# Designing an antibody against a GIY-YIG domain-containing protein

This site on a GIY-YIG domain-containing protein poses a mixed chemical problem. A helix, an adjoining loop and nearby strands set hydrophobic side chains among acidic and basic ones, so an antibody Fv must cover greasy surface without stranding charges away from water. All structures and binding outcomes here are computed predictions, not measurements.

Target: MKGTYTLLIKVPKNIEVRIGKLGKINFKKGFYAYVGSALNGLEKRIERHLRKEKKLRWHIDYLLENAEIAEVIYAETDARVECKIAGKLNENLEFVKKFGCSDCKCKSHLFYHTNFSELNNMISEAFKKNKLPWKKLQQRV

Starting design: VH: QVQLVQSGAEVKKPGASVKVSCKASGYISELQLMHWVRQAPGQGLEWMGYIFPALSYAKYNEKFKGKATMTSDTSASTAYMELSSLRSDDTAVYYCARGPVSSQYLLAYWGQGTTVTVSS VL: DIVMTQSPSTLSASVGDRVTITCKASQSVGSRLAWYQQKPGKAPKLLISDASTLQSGVPSRFSGSGSGTEFTLTISSLQPDDFATYFCQQYNSLPVTFGQGTKLEIK

The two are predicted to dock like this:
């Protein structure tokens, strides 16, 4: 399955995390949206993000060691829309500079908000504006 | 409390197939995996693979590819493991197990086991 | 595959004894090691996660230690309920693998 996804991440307290070559970054308590895509094996990619048992390779891997995924929003699509979703979120959200952007011109693929429901709505609107038939998976704690 | 309840014991002849079920109850997350583990009589534990029910994604231990097929019915909160072309050395207890979302490969919760006996 | 080797394979001991079971990994698993207890006809029960974290409801006489490639499970004063088979498991990488087991028998 090919597609684009967004991870809704809960950071339960202020933390400082070394994010590979980006160095030490301070993450505020609250909620984060990470935008990614998979050219092949979207299911495998999402499973990889959900588990902590992995070799740290991507910026998001370092954050996820210290945070929990609350939801996954995804769409099966052949279209390359990762940066369009990130661009839409960038219009109205605080972001972590250059996070997840090694292969594109986006300012960031990681966005911050204090309110879970508002962040969730902004993600859904970004998918809707790009005509993506999105689905949602939720963690129950 | 999380509970995993498996289907009952099965007696099969060589060449047949069997499908074991595992129903989850209590607290359930759409983000959790379900693992399958086998234990031959008097032997240790052997991981067979897992299914990610929400996305119907299965990962197999290479040893069991082609032998085991893992599926799920999320509306029934039930995972299945089917064994094909049964041989006498497939005789074992088969467990379903799962870990918390924070540690997906840690097998914190276990079903009661399903004994599969393959004899002529 | 990461091979997990337990020693001893069988251990005879008396109520009140202190016992130690060792688990060796063929390559580093960090702290992603679990210990399980299994009684005949029953599913394994998780005792310890992360090498040393005691699970809720597990008696404090059980403890775990180690990291990397060498790990131990210690029972400080054996009780009658502790006679069982014990397994270690690495969960650092797939396939997750178990030690062959240590049968703890009453002397």
């Amino acid at each position: 399955m090919k597609g684009t996804y967004t991870l809704l991440i809960k950071v339960p307290k202020n933390i400082e995390v070394r994010i590979g070559k980006l160095g030490k970054i301070n993450f505020k308590k609250g909620f984060y949206a990470y935008v990614g895509s998979a050219l092949n094996g979207l299911e495998k990619r999402i499973e990889r993000h959900l588990r902590k048992e992995k070799k740290l390779r991507w910026h998001i891997d370092y954050l996820l060691e210290n945070a929990e995924i609350a939801e996954v929003i995804y769409a099966e699509t052949d279209a390359r829309v990762e940066c369009k979703i990130a661009g839409k979120l960038n219009e109205n959200l605080e972001f972590v500079k250059k996070f997840g952007c090694s292969d594109c011109k986006c300012k960031s693929h990681l966005f911050y908000h204090t309110n879970f429901s508002e962040l969730n709505n902004m993600i859904s609107e970004a998918f809707k504006k790009n005509k993506l038939p999105w689905k949602k998976l939720q963690q129950r704690v | 409390q999380v509970q995993l309840v498996q289907s009952g014991a099965e007696v099969k002849k060589p060449g047949a197939s069997v499908k074991v079920s595992c129903k989850a109850s209590g607290y359930i997350s759409e983000l959790q995996l379900m693992h399958w583990v086998r234990q031959a009589p008097g032997q240790g534990l052997e991981w067979m693979g897992y299914i990610f029910p929400a996305l119907s994604y299965a990962k197999y231990n290479e040893k069991f590819k082609g032998k085991a097929t893992m599926t799920s019915d999320t509306s029934a909160s039930t995972a299945y493991m089917e064994l094909s072309s049964l041989r006498s050395d497939d005789t074992a207890v088969y467990y379903c197990a799962r870990g918390p979302v924070s540690s997906q490969y840690l097998l914190a919760y276990w079903g009661q086991g399903t004994t599969v006996t393959v004899s002529s | 595959d990461i091979v997990m080797t337990q020693s001893p394979s069988t251990l005879s001991a008396s109520v009140g004894d202190r016992v130690t079971i060792t688990c060796k990994a063929s390559q580093s698993v960090g702290s992603r090691l679990a210990w399980y207890q299994q009684k005949p006809g029953k599913a394994p029960k998780l005792l310890i996660s992360d090498a040393s974290t005691l699970q809720s409801g597990v008696p404090s006489r059980f403890s775990g230690s180690g990291s990397g490639t060498e790990f131990t499970l210690t029972i400080s004063s054996l009780q009658p309920d502790d006679f069982a088979t014990y397994f270690c498991q690495q969960y650092n990488s797939l396939p997750v693998t178990f030690g062959q087991g240590t049968k703890l028998e009453i002397k």

Numbering is sequential along each chain, not by an antibody scheme. Binder residues carry VH or VL; unprefixed residues belong to the target. The starting design is the first lead.

## The helix face and neighboring strands

Problem: VH Tyr50 hydrogen-bonds to Glu47, VH Tyr105 bonds to Arg51 and lies against Glu53, and VL Asn92 grazes Glu53. What is the expected outcome of VH Tyr50Lys/VH Tyr105Asn/VL Asn92Tyr relative to the current lead?

Solution: Likely much impaired. The variant cannot be placed reliably on the target. Losing two aromatic contacts may be responsible, but no mutation is isolated.

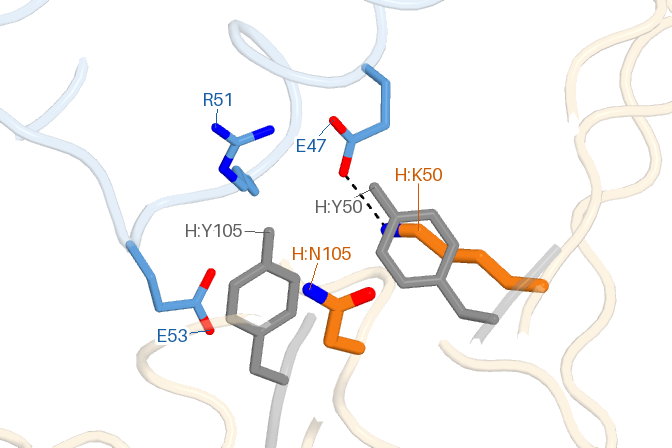
VH Tyr50Lys/VH Tyr105Asn, old side chains gray and new ones orange, with target Glu47, Arg51 and Glu53 in blue. Only one of the repeated predictions is pictured each time, with dashes for its possible hydrogen bonds; the text follows the consensus of the predictions, so the two can differ.

Problem: VH Phe52, in CDR-H2, rests on helix residues Ile46, Glu47 and Leu50. Tighter or looser binding after VH Phe52Leu?

Solution: Predicted tighter, so this becomes the current lead. Leucine keeps Glu47 and Leu50 but releases Ile46, while VH Gln104 gains a hydrogen bond to the Leu50 backbone. A smaller hydrophobe may let neighboring loops settle better.

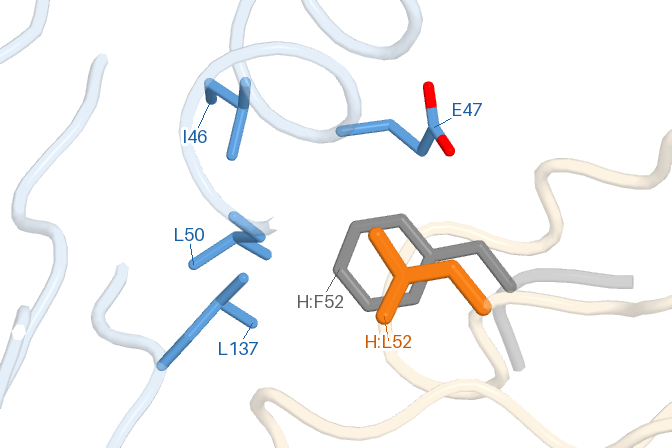
VH Phe52Leu with target Ile46, Glu47, Leu50 and Leu137.

Problem: VH Leu31, in CDR-H1, contacts Leu50, Ile69 and Leu137 through Gln139. If you tried VH Leu31Ile, what would you anticipate?

Solution: A large predicted decline. Isoleucine retains only Leu50 and Gln139, and VH Leu52 loses Leu50. Branching nearer the backbone probably fits poorly between helix and strands.

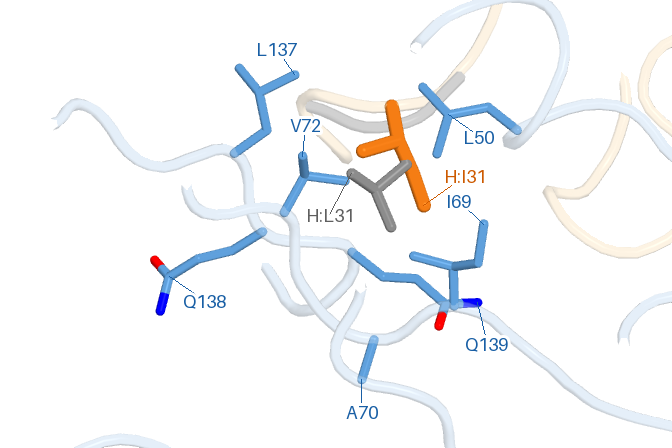
VH Leu31Ile with target Leu50, Ile69, Leu137 and Gln139.

Problem: VH Tyr50, in CDR-H2, both leans on and hydrogen-bonds to Glu47. Does VH Tyr50Asp raise, lower or preserve binding?

Solution: It sharply lowers predicted binding, leaving no dependable bound structure. Aspartate removes the ring and probably repels Glu47.

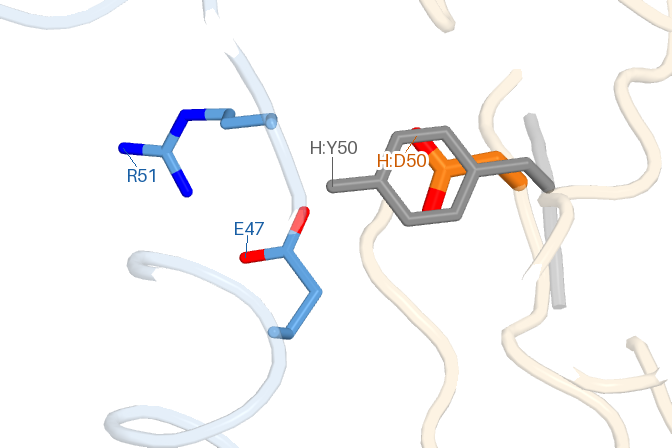
VH Tyr50Asp with target Glu47 and Arg51.

Problem: VH Glu30 touches Leu137 and hydrogen-bonds to the Gln138 backbone, partly through its own backbone. How should VH Glu30Asp compare with the current lead?

Solution: Likely comparable, and the lead stands. Aspartate keeps these interactions and also rests against Gln138, suggesting that side-chain length matters little here.

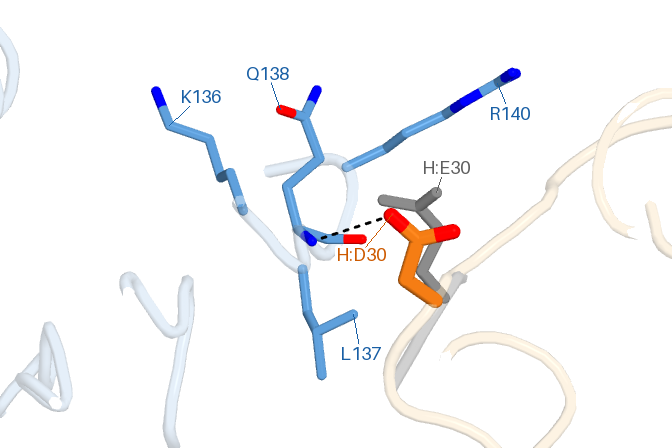
VH Glu30Asp with target Lys136, Leu137, Gln138 and Arg140.

Problem: VH Leu33 skims Glu47, VH Tyr50 bonds to it, and VL Arg32 bonds to the Lys52 backbone and contacts Glu53. Tighter or looser after VH Leu33His/VH Tyr50Asn/VL Arg32Asp?

Solution: Predicted far looser, with no trustworthy placement. Losing the tyrosine and putting an acid beside Glu53 are both plausible causes, inseparable here.

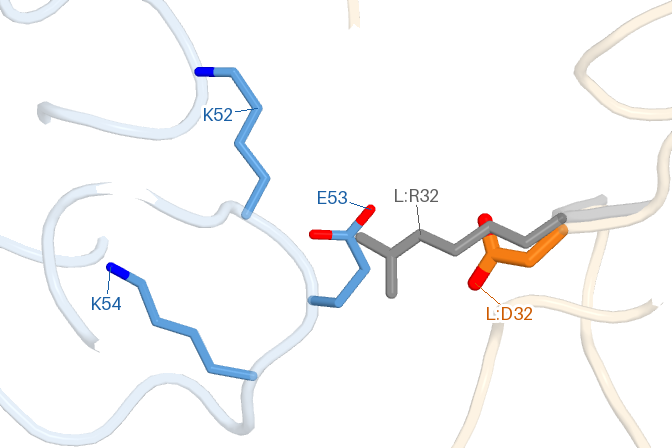
VL Arg32Asp, laid onto the earlier design's pose, with target Lys52, Glu53 and Lys54.

Problem: VH Tyr50 engages Glu47, VH Leu55 nestles among Glu43, Ile46, Tyr74 and Leu137, and VL Tyr91 brushes Glu53. What would you anticipate from VH Tyr50Gly/VH Leu55Phe/VL Tyr91Asn?

Solution: A predicted decline. Phenylalanine keeps leucine's partners and asparagine still brushes Glu53, but glycine loses Glu47 and VH Gln104 loses its contacts. New bonds elsewhere, including VH Tyr105 to Glu47, apparently fail to compensate; no single mutation can be blamed.

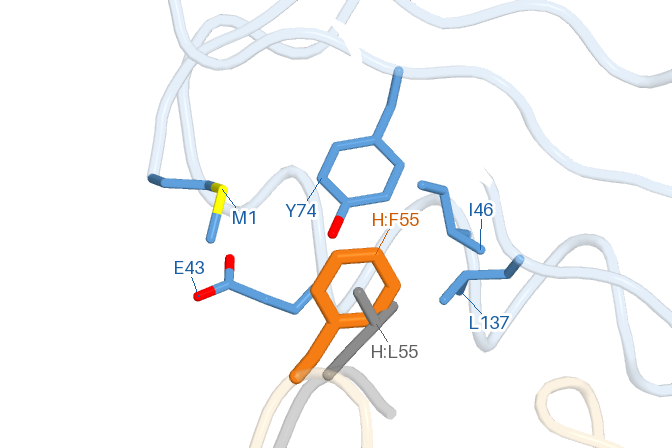
VH Leu55Phe with target Glu43, Ile46, Tyr74 and Leu137.

Problem: VH Leu55 touches acidic Glu43 as well as Ile46, Tyr74 and Leu137. Does VH Leu55Lys raise, lower or preserve binding?

Solution: It greatly lowers predicted binding, and no convincing complex emerges. Burying a charge among hydrophobic residues probably costs more than pairing with Glu43 could repay.

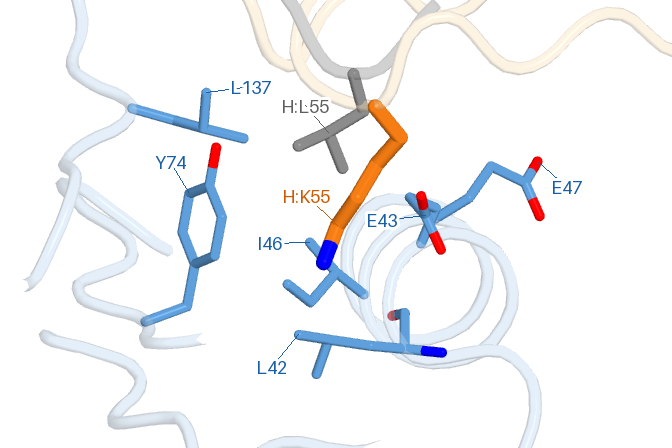
VH Leu55Lys, laid onto the earlier design's pose, with target Glu43, Ile46, Tyr74 and Leu137.

## The charged loop and the target's tail

Problem: VH Gln104, in CDR-H3, hydrogen-bonds to the Leu50 backbone, lies along Arg51 and bonds through its own backbone to Glu53. What outcome is expected for VH Gln104Ala?

Solution: Likely impaired relative to the current lead. Alanine keeps Arg51 but loses both bonds, which a new one from VH Ser103 to Glu53 seemingly cannot replace.

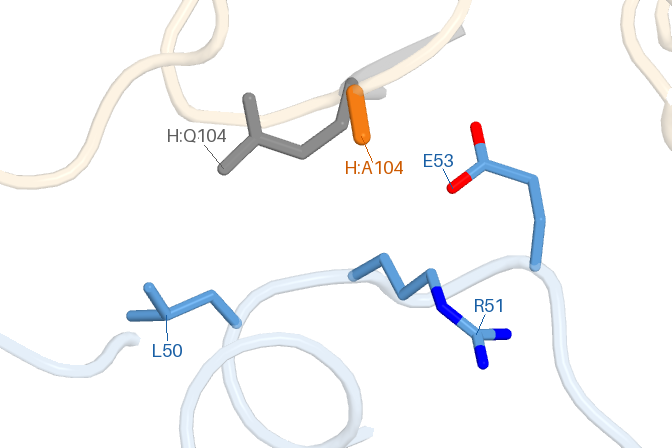
VH Gln104Ala with target Leu50, Arg51 and Glu53.

Problem: VL Tyr91, in CDR-L3, only just reaches Glu53. Tighter or looser after VL Tyr91Arg?

Solution: Predicted much looser. Arginine forms a salt bridge with Glu53, and VL Arg32 gains one with Glu65, yet VH Gln104 loses Leu50, Arg51 and Glu53. The long, charged side chain may displace CDR-H3.

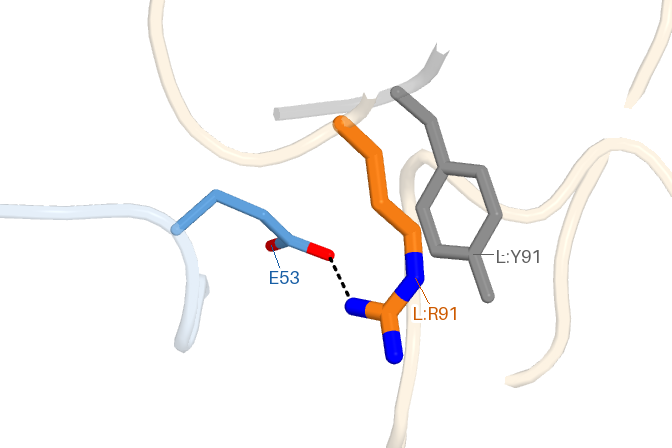
VL Tyr91Arg with target Glu53.

Problem: VH Tyr27 lies against the target's terminal Arg140 and Val141. If you tried VH Tyr27Phe, what would you anticipate?

Solution: Essentially no predicted change, so the lead stays. Phenylalanine makes no lasting target contact, suggesting that this tail contributes little.

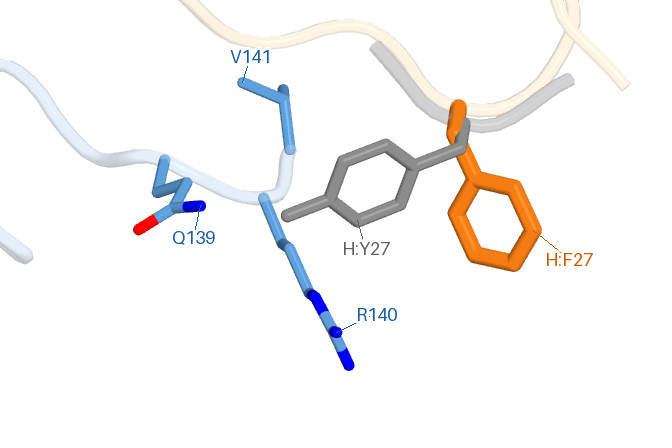
VH Tyr27Phe with target Gln139, Arg140 and Val141.

Problem: VH Tyr105 covers Arg51 and Glu53, its backbone bonding to the latter. Does VH Tyr105Thr raise, lower or preserve binding?

Solution: It preserves predicted binding, without replacing the lead. Threonine touches and hydrogen-bonds to Glu53. VH Gln104 loses its contacts, but gains elsewhere, including a bond from VH Ser29 to Gln139, may offset that.

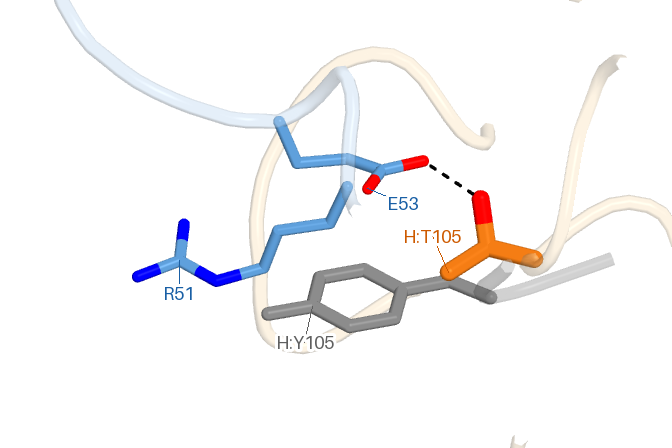
VH Tyr105Thr with target Arg51 and Glu53.

Problem: VL Tyr91 makes glancing contact with Glu53. What is the expected outcome of VL Tyr91Ala?

Solution: Likely improved, and this becomes the current lead, retaining VH Phe52Leu. Alanine also only grazes Glu53, so the contacts do not explain the gain. Less bulk might give CDR-H3 room.

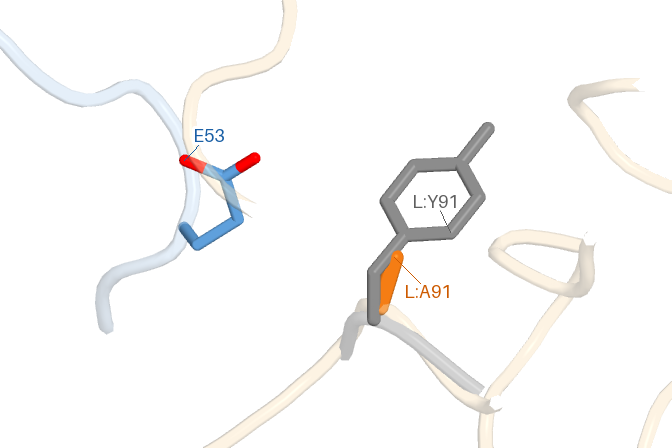
VL Tyr91Ala with target Glu53.

## The heavy-chain loops across the site

Problem: VH Tyr57 lies across helix residues Glu43, Lys44 and Glu47. Tighter or looser after VH Tyr57Lys?

Solution: Predicted far looser, with no reliable binding orientation. Despite the two acids, this surface probably suits a broad ring better than a flexible cation, which Lys44 could also repel.

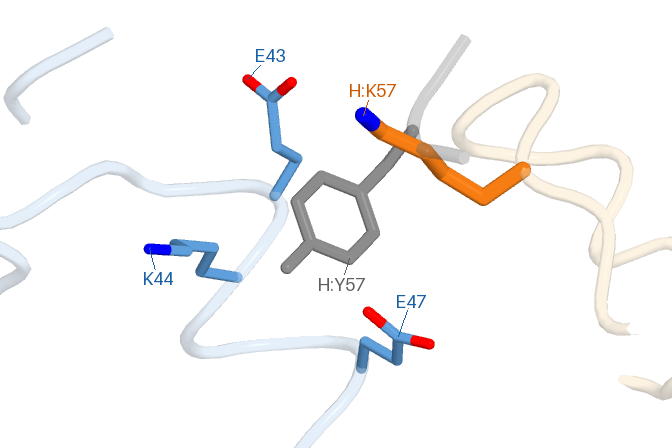
VH Tyr57Lys with target Glu43, Lys44 and Glu47.

Problem: VH Pro100 has no persistent target contact, VH Tyr105 engages Arg51 and Glu53, and VL Ala91 skims Glu53. What would you anticipate from VH Pro100Thr/VH Tyr105Phe/VL Ala91Tyr?

Solution: A predicted decline. Phenylalanine keeps both partners, but it and VH Gln104 lose their backbone bonds to Glu53. Threonine and the restored tyrosine add no appreciable contact. Reversing the favorable VL mutation plausibly contributes, though its share is unknown.

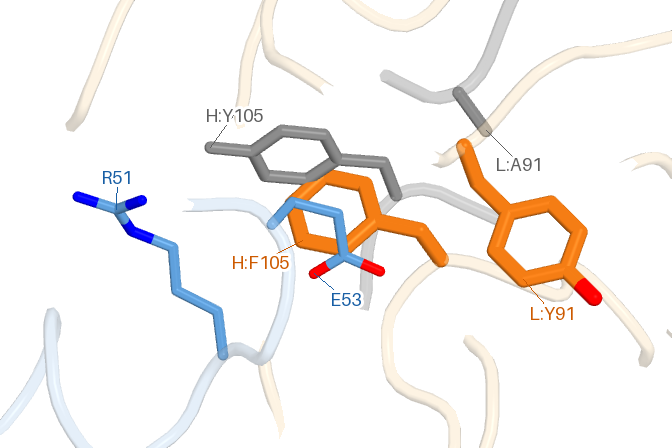
VH Tyr105Phe/VL Ala91Tyr with target Arg51 and Glu53.

Problem: VH Glu30 engages Leu137 and Gln138, VH Pro100 lacks a steady partner, and VH Ser103 brushes Glu53. Does VH Glu30Asp/VH Pro100Ala/VH Ser103Tyr raise, lower or preserve binding?

Solution: It raises predicted binding and becomes the current lead. Aspartate keeps the strand contacts, alanine remains unengaged, and tyrosine rests on Lys52, with which VH Ser102 now forms a backbone-to-backbone hydrogen bond. Since VH Glu30Asp alone was neutral earlier, the CDR-H3 mutations probably account for the gain, though neither is isolated.

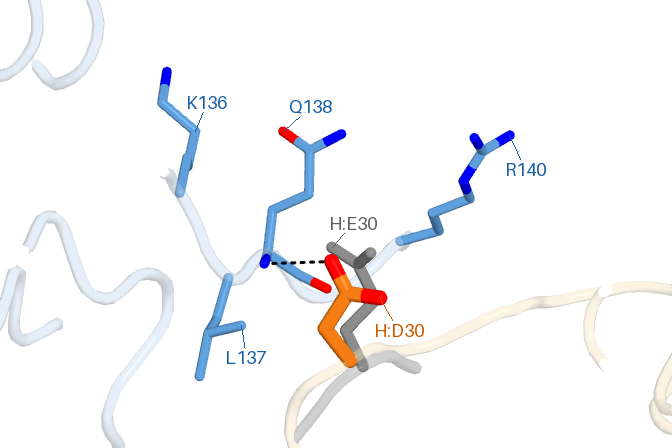
VH Glu30Asp with target Lys136, Leu137, Gln138 and Arg140.

## The whole interface

The best variant carries VH Glu30Asp/VH Phe52Leu/VH Pro100Ala/VH Ser103Tyr/VL Tyr91Ala and is predicted to bind far better than the start.

Its sequence: VH: QVQLVQSGAEVKKPGASVKVSCKASGYISDLQLMHWVRQAPGQGLEWMGYILPALSYAKYNEKFKGKATMTSDTSASTAYMELSSLRSDDTAVYYCARGAVSYQYLLAYWGQGTTVTVSS VL: DIVMTQSPSTLSASVGDRVTITCKASQSVGSRLAWYQQKPGKAPKLLISDASTLQSGVPSRFSGSGSGTEFTLTISSLQPDDFATYFCQQANSLPVTFGQGTKLEIK

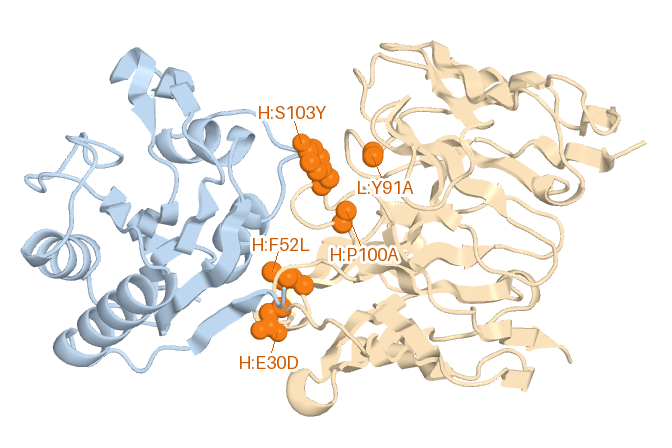
The final complex, target pale blue and binder pale orange, with side chains that differ from the start as orange spheres.

The predictions favor a hydrophobic center: leucine at VH 31 between helix and strands, leucine over phenylalanine at VH 52, and a nonpolar side chain at VH 55. They favor keeping tyrosines at VH 50 and VH 57 against the helix's charged face, while either acid serves at VH 30 beside Gln138.

Along the target's charged loop, they favor glutamine at VH 104, a small side chain at VL 91, and VH Ala100 together with VH Tyr103. VH 27 and VH 105 appear more tolerant. They disfavor isoleucine at VH 31, an acid at VH 50, and positive charges at VH 55, VH 57 or VL 91, even though each of those three has a target glutamate nearby.